The binder covers a patch of helices and loops on gamma-glutamylcyclotransferase from Hahellaceae, where alanine, leucine and tyrosine side chains lie among glutamines and acidic residues. It is a 94-residue minibinder that meets this surface mainly through its third helix.

Target sequence: MVDPGGARVAAEEDYLFVYGTLRKAGSPQALALLSQYCDYHAEAWVQGRLYEVAGYPGLVDSACPSDRVLGELYHVGGRLSVLAALDDYEECSDHFPQPHEYIRCRRPVSLIDGAVVQAWIYLYNRDVGELLSIPSGDYTAFLASSGDL

Starting binder: MSEDSESSRERRRRLRRRFSEEEFQEVLRRFEYYLRAREVAERLLEEAEEQGASEEEQEEAELEFRIYELKVFRMQRRLRYYLRVLRELLRLDR

This is the structural model for those sequences.
């Protein structure tokens, strides 16, 4: 260990970044689960691009620093089974055939005040060439503006 | 651009590429399966509560039920998406 003292306490923090139907306005079922098992932390954004995946959102990495996706950060502490349950929901746990449509990865996520934290994100893991792009990076606004979809 | 006849033909092409009867039927099968699985998970939670299972066992049963609730919700959203695509395709055929 080459790092000085308690700087490594960051390994204890498990953040989850949600950007789609798991956001507060996305579904009552998601709100019920996240409010029961997680602790809301803040609004945040990540560098990436957002697409519509058959009625569900998909986030992919982007090398363009101006590509931003809005979302919410939660502490995923306490019960260690919550991430495993969300992996099952996103169908990226071991009993689902690979390649998985979504994969859970860690990415730097920015807070409004400029702070950056590492957070778990479910990234879309398939080709996006035929998908509808959501250039605003805000899935909640997309749903509000296109209610028929 | 999206409002002229060439834009309409391109929109139809895009929509046809996004619609698959095989994917639609798979979503229907998964929806039916998850509805039943949610019912089973709810019953198991009720049984755990009635029998006074440990708090940990009850919380695990509740989490399982919540996950199936989310799975049902996800399939509902996919069904709505495919039905809207199909409805738009039928509209453009006229």
């Amino acid at each position: 260990m080459v790092d000085p003292g308690g700087a490594r306490v960051a390994a204890e923090e498990d953040y989850l970044f949600v950007y789609g139907t798991l956001r507060k306005a996305g579904s009552p079922q998601a709100l019920a689960l996240l409010s029961q098992y997680c602790d809301y932390h803040a609004e945040a954004w990540v560098q990436g691009r957002l697409y519509e995946v058959a009625g569900y959102p998909g986030l992919v990495d982007s090398a363009c620093p101006s590509d931003r996706v809005l979302g919410e950060l939660y502490h995923v502490g306490g019960r260690l089974s919550v991430l495993a349950a969300l992996d099952d929901y996103e169908e990226c746990s071991d009993h689902f055939p690979q390649p998985h449509e979504y994969i859970r990865c860690r990415r730097p996520v920015s807070l409004i005040d400029g702070a950056v934290v590492q957070a778990w994100i479910y990234l879309y893991n398939r080709d996006v060439g035929e998908l509808l792009s959501i250039p605003s990076g805000d899935y909640t606004a997309f749903l509000a503006s296109s209610g028929d979809l | 651009m999206s409002e002229d006849s060439e834009s309409s033909r391109e929109r139809r092409r895009r929509l046809r590429r996004r619609f698959s009867e095989e994917e639609f039927q798979e979503v229907l099968r998964r929806f039916e399966y998850y509805l039943r699985a949610r019912e089973v998970a709810e019953r198991l939670l009720e049984e755990a509560e009635e029998q006074g299972a440990s708090e940990e066992e009850q919380e695990e049963a509740e989490l399982e039920f919540r996950i199936y609730e989310l799975k049902v919700f996800r399939m509902q959203r996919r069904l709505r998406y495919y039905l809207r695509v199909l409805r738009e395709l039928l509209r453009l055929d006229r």

All structures and effects on binding described here come from computational prediction, not from laboratory measurement. Each variant is built on the template, the best design so far, and compared with it.

## Variant 1: Y34F, E62Y, R78S

In binder helix 2, Y34 hydrogen-bonds to target E91. In helix 3, E62 hydrogen-bonds to target Q36, and R78 forms a salt bridge with target E101.

This variant is predicted to engage the target more strongly than the starting design, and becomes the template. F34 only grazes target E91, Y62 keeps the bond to Q36 while resting against target Q36 and Y37, and S78 bonds to the backbone of target A54. The added aromatic contact may help, but no substitution can be credited alone.

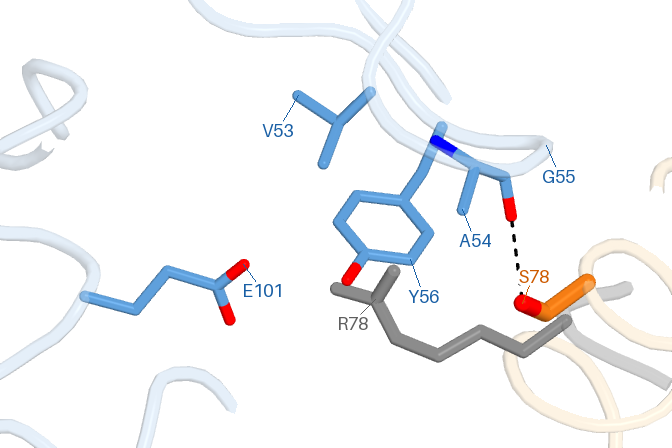
R78S with target V53, A54, G55, Y56 and E101, showing the old side chain in gray, the new in orange and target residues in blue. Here and below, any dashes link polar atoms that lie close in one sampled model; the text counts only contacts that most of the models share.

## Variant 2: Y62D, E69Q, L86F

In helix 3, Y62 contacts target Q36 and Y37, E69 lies against target Q29, and L86 has no lasting contact.

With these substitutions, modelled binding is about the same, so the template stays. D62 hydrogen-bonds to target Y37, Q69 hardly reaches Q29, and F86 finds no stable partner. Gains and losses could be cancelling.

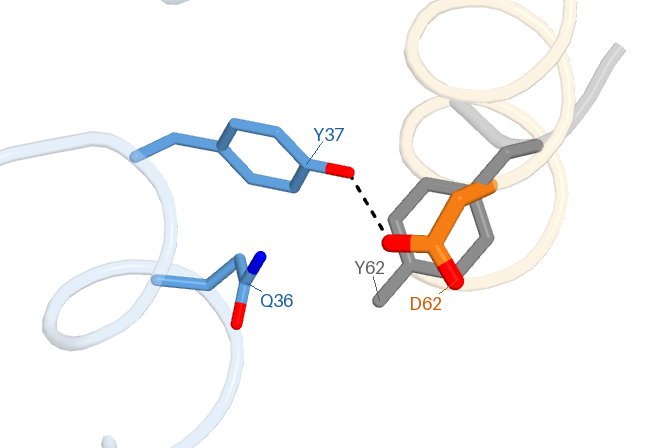
Y62D with target Q36 and Y37.

## Variant 3: R66A

R66, in helix 3, hydrogen-bonds to the backbone of target Q29 and leans on target L33.

R66A yields a binder expected to grip about as firmly as the template, and is not kept. Alanine just brushes L33, while binder E59 gains a salt bridge with target R79. The arginine's contacts appear dispensable.

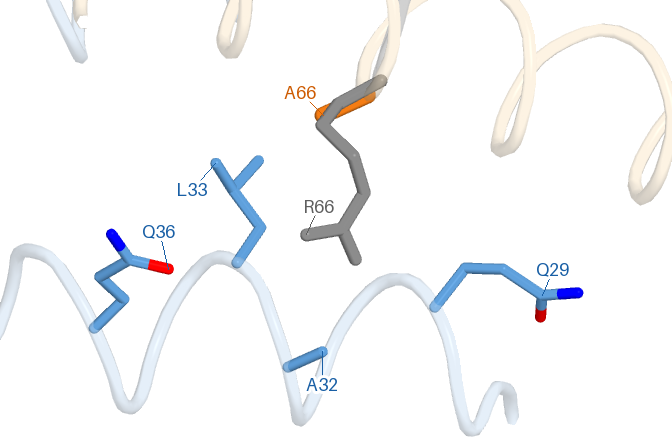
R66A with target Q29, A32, L33 and Q36.

## Variant 4: R77Q

Farther along helix 3, R77 touches target T21 and L143 and bonds to the backbone of target G55.

No clear effect on affinity is expected, and the template stands. Glutamine retains only a faint contact with G55, suggesting that arginine's longer reach adds little net benefit.

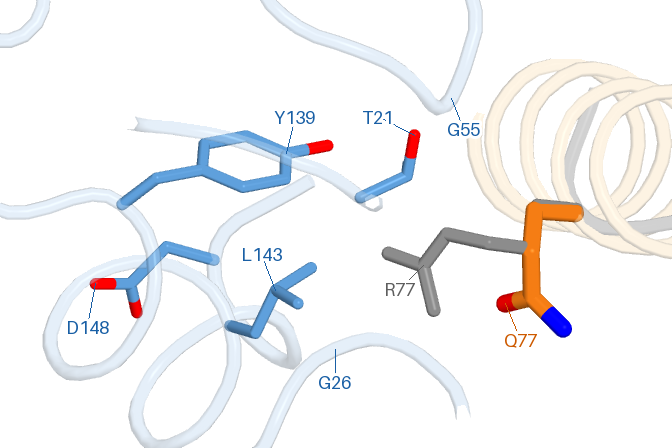
R77Q with target T21, G26, G55, Y139, L143 and D148.

## Variant 5: L70Y

L70, midway along helix 3, nestles against target Q29, A30 and Y89.

The variant is predicted to engage the target far less strongly than the template, and is dropped. Tyrosine keeps those neighbours and adds hydrogen bonds to target T21 and L22, but binder R66 loses its hold on target Q29 and L33, and binder K71 its bond to target D88. The larger, polar ring probably fits poorly in a space suited to leucine. New hydrogen bonds do not guarantee a better interface.

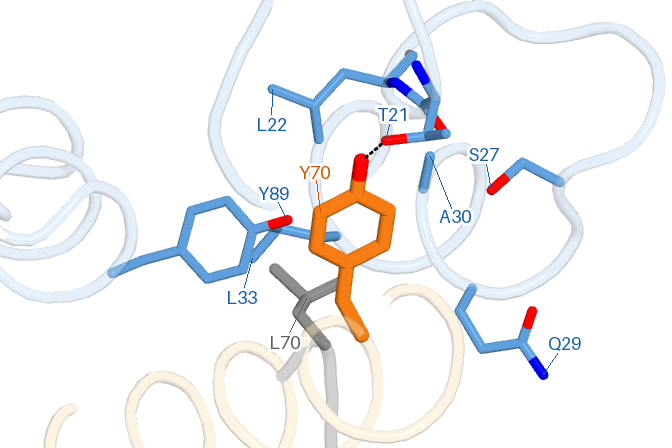
L70Y with target T21, L22, Q29, A30 and Y89.

## Variant 6: E59I

E59, early in helix 3, rests against target Y37 and hydrogen-bonds to it.

With E59I in place, computed binding is much the same, and the template is unchanged. Isoleucine contacts target Y37 and L80, so nonpolar contact may offset the lost bond.

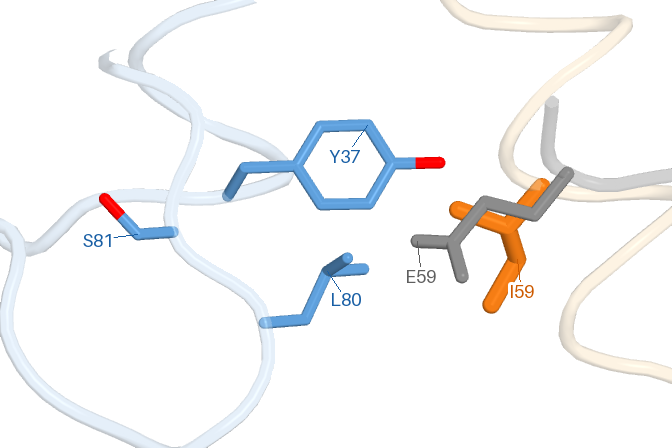
E59I with target Y37, L80 and S81.

## Variant 7: I67V

I67, in helix 3, sits against target A85 and Y89.

I67V yields a binder predicted to grip more firmly, and it becomes the template. Valine keeps both contacts and also touches target D88. Still branched and hydrophobic but one carbon smaller, it may let the helix settle more comfortably on the target.

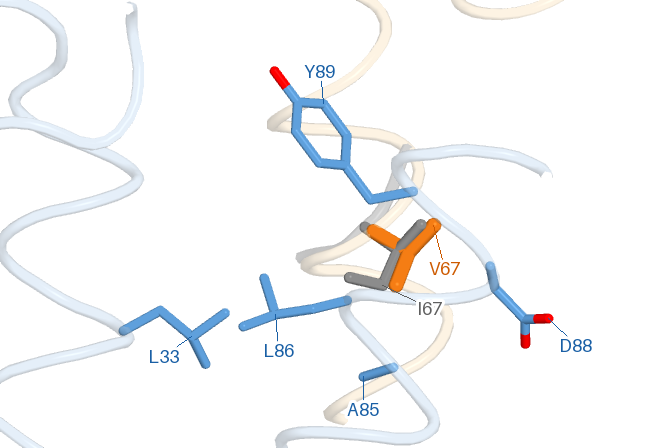
I67V with target L33, A85, L86, D88 and Y89.

## Variant 8: Y82R

Y82, late in helix 3, lies against A54 in a target loop.

The expected effect on affinity is detrimental, so tyrosine stays. Arginine only skims target A54 and Y56, and binder E59 loses its bond to target Y37. An aromatic ring probably covers the small, nonpolar alanine better than a flexible, charged chain does.

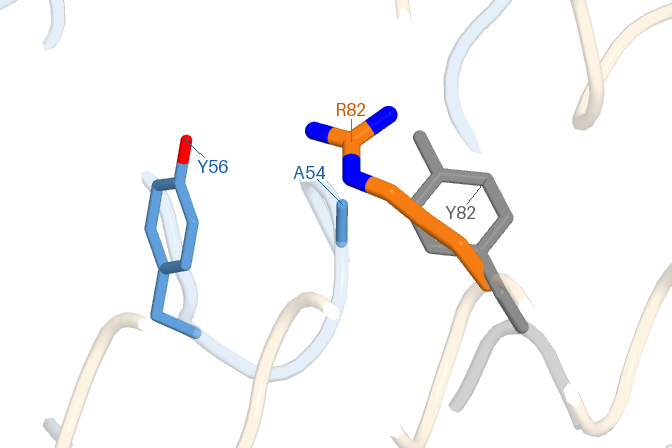
Y82R with target A54 and Y56.

## Variant 9: L63Q, R66N, Y81Q

Along helix 3, L63 contacts target Y37, S81 and A85; R66 contacts target Q29 and L33; and Y81 covers target E52, A54 and G55.

This variant is predicted to engage the target far less strongly than the template, and is discarded. Q63 loses target S81, N66 scarcely meets L33, and Q81 hydrogen-bonds to E52 but loses G55. Trading leucine and tyrosine for polar amides may sacrifice hydrophobic contact, though the individual effects cannot be separated.

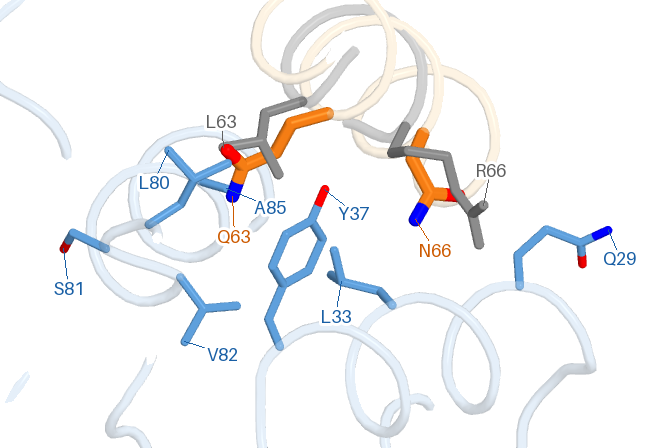
L63Q and R66N with target Q29, L33, Y37, S81 and A85.

## Variant 10: E69L

Binder E69 has target Q29 as its partner.

With E69L in place, modelled binding is far worse, and the template stays. Leucine still touches Q29, but binder E59 and R74 lose hydrogen bonds to target Y37 and Y89, respectively. The position may prefer a polar side chain, although the local contacts do not explain so large a drop.

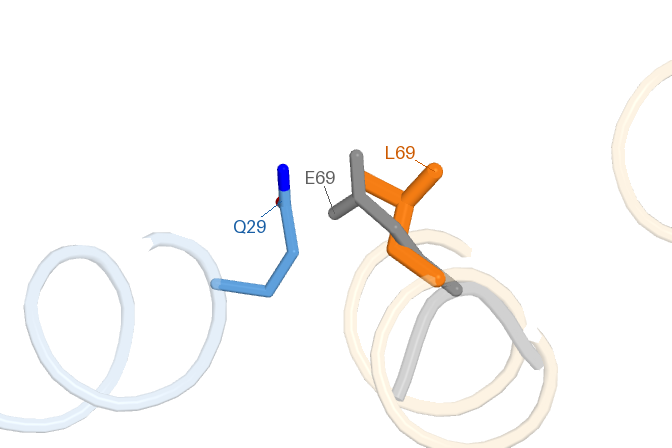
E69L with target Q29.

## Variant 11: E69Q

The same glutamate beside target Q29 now becomes glutamine, with no accompanying substitution.

The resulting binder is expected to grip about as firmly as the template, and is not kept. Q69 makes no lasting target contact. Neither the charge nor the contact with Q29 seems essential, which points to polarity as the relevant property.

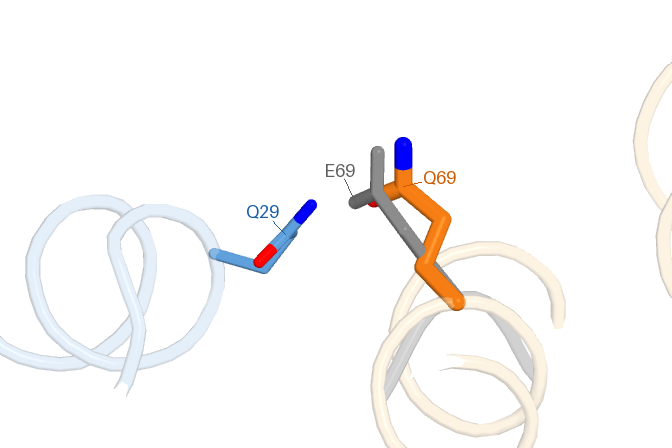
E69Q with target Q29.

## Variant 12: E3L

E3, in binder helix 1, has no stable contact with the target.

Essentially no effect on affinity is expected, and the template stands. Leucine makes no lasting contact either, as befits a position away from the interface.

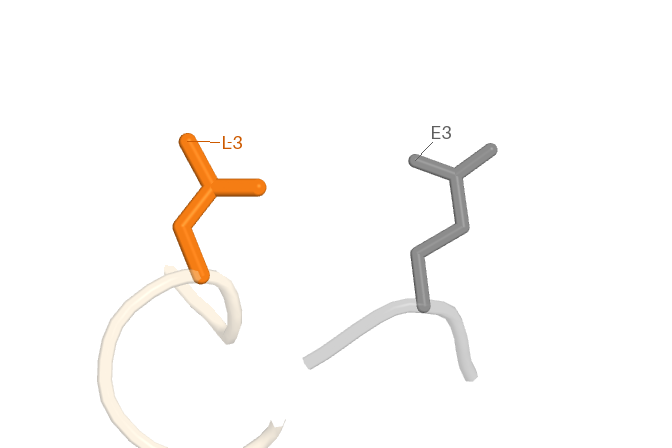
E3L, with the old binder laid onto the new pose and no target residue close enough to draw.

## Variant 13: Y62T, L63F, R77Y

Binder Y62 contacts target Q36 and Y37; L63 meets target Y37, S81 and A85; and R77 reaches target T21, G55 and L143.

The variant is predicted to engage the target far less strongly than the template, and is dropped. T62 nearly loses both partners, F63 spreads onto target L33, L80 and V82, and Y77 bonds to the backbone of target G26 instead of G55. Crowding at binder position 63 is one possible cause, but none of these substitutions is tested alone.

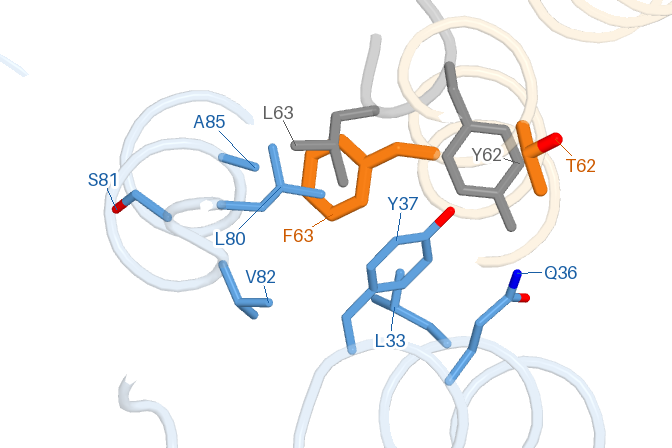
L63F and Y62T with target L33, Q36, Y37, L80, V82 and A85.

## Variant 14: R66A

R66A returns, now on the template carrying V67. Here too, R66 bonds to the backbone of target Q29 and touches target L33.

With alanine in place, computed binding is about the same, so the template is retained. A66 hardly reaches L33, while binder L70 and R77 pick up contacts with target L22 and G55. Small adjustments elsewhere may compensate for the missing arginine.

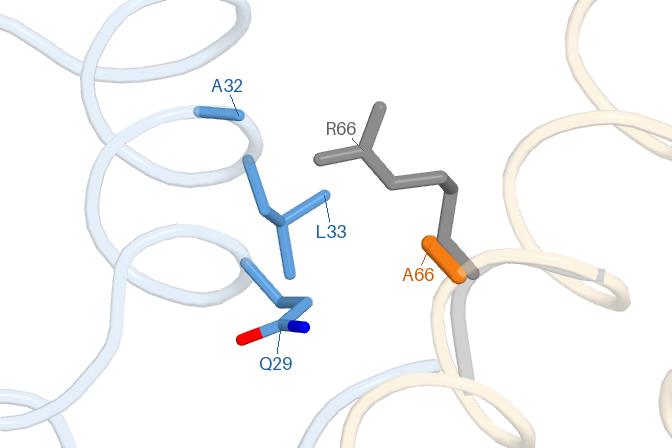
R66A with target Q29, A32 and L33.

## Variant 15: R77N

Binder R77 rests on target T21 and L143 and hydrogen-bonds to the backbone of target G55.

R77N yields a binder predicted to grip about as firmly as the template, and is not kept. Asparagine only grazes T21 and G55. As with glutamine, a shorter polar side chain seems sufficient.

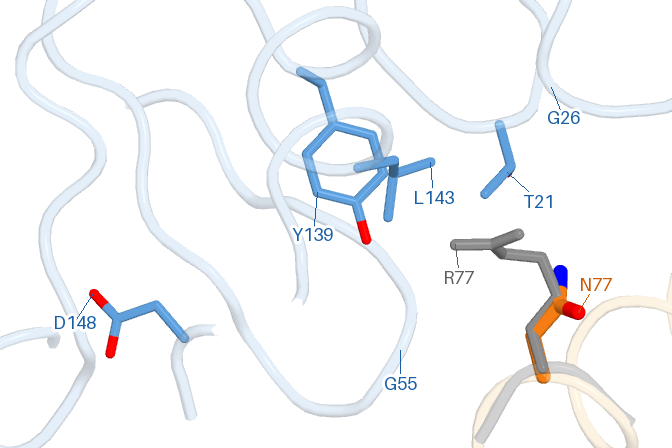
R77N with target T21, G26, G55, Y139, L143 and D148.

## What the predictions favor

The best design overall is variant 7, which carries Y34F, E62Y, I67V and R78S. It is predicted to bind better than the start, with a confidently modelled interface.

Final binder: MSEDSESSRERRRRLRRRFSEEEFQEVLRRFEYFLRAREVAERLLEEAEEQGASEEEQEEAYLEFRVYELKVFRMQRSLRYYLRVLRELLRLDR

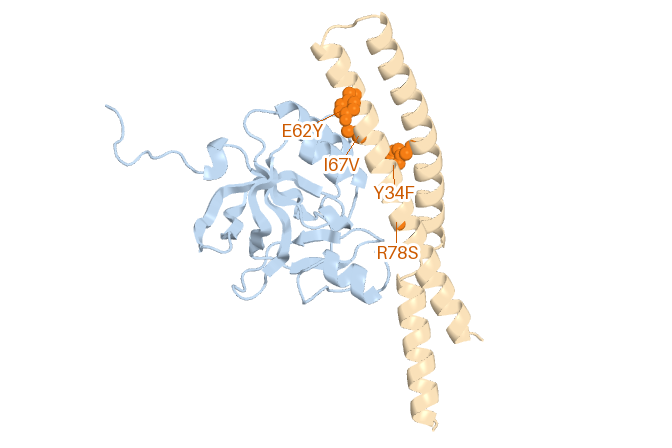
The final complex, with the target pale blue, the binder pale orange and side chains that differ from the start as orange spheres.

The predictions favor a helix 3 with modestly sized hydrophobic side chains at its centre: L63, V67 and L70, facing target A30, Y37, A85 and Y89. Valine is preferred to isoleucine at 67. Aromatic residues flank this centre, with Y62 on target Q36 and Y37, F73 on target G26, S27 and Q29, and Y81 and Y82 over target A54. Binder F34, Y62 and S78 are supported only as a group. Binder R30, K71, R74 and R84 pair with the target's acidic E90, E91 and D148, although these positions, like 73, are never varied.

Binder positions 3, 59, 66 and 77 tolerate the single substitutions tried, and position 69 accepts either glutamate or glutamine. The predictions argue against tyrosine at 70, leucine at 69 and arginine at 82, and against both combinations that replace L63 with a polar or bulkier residue.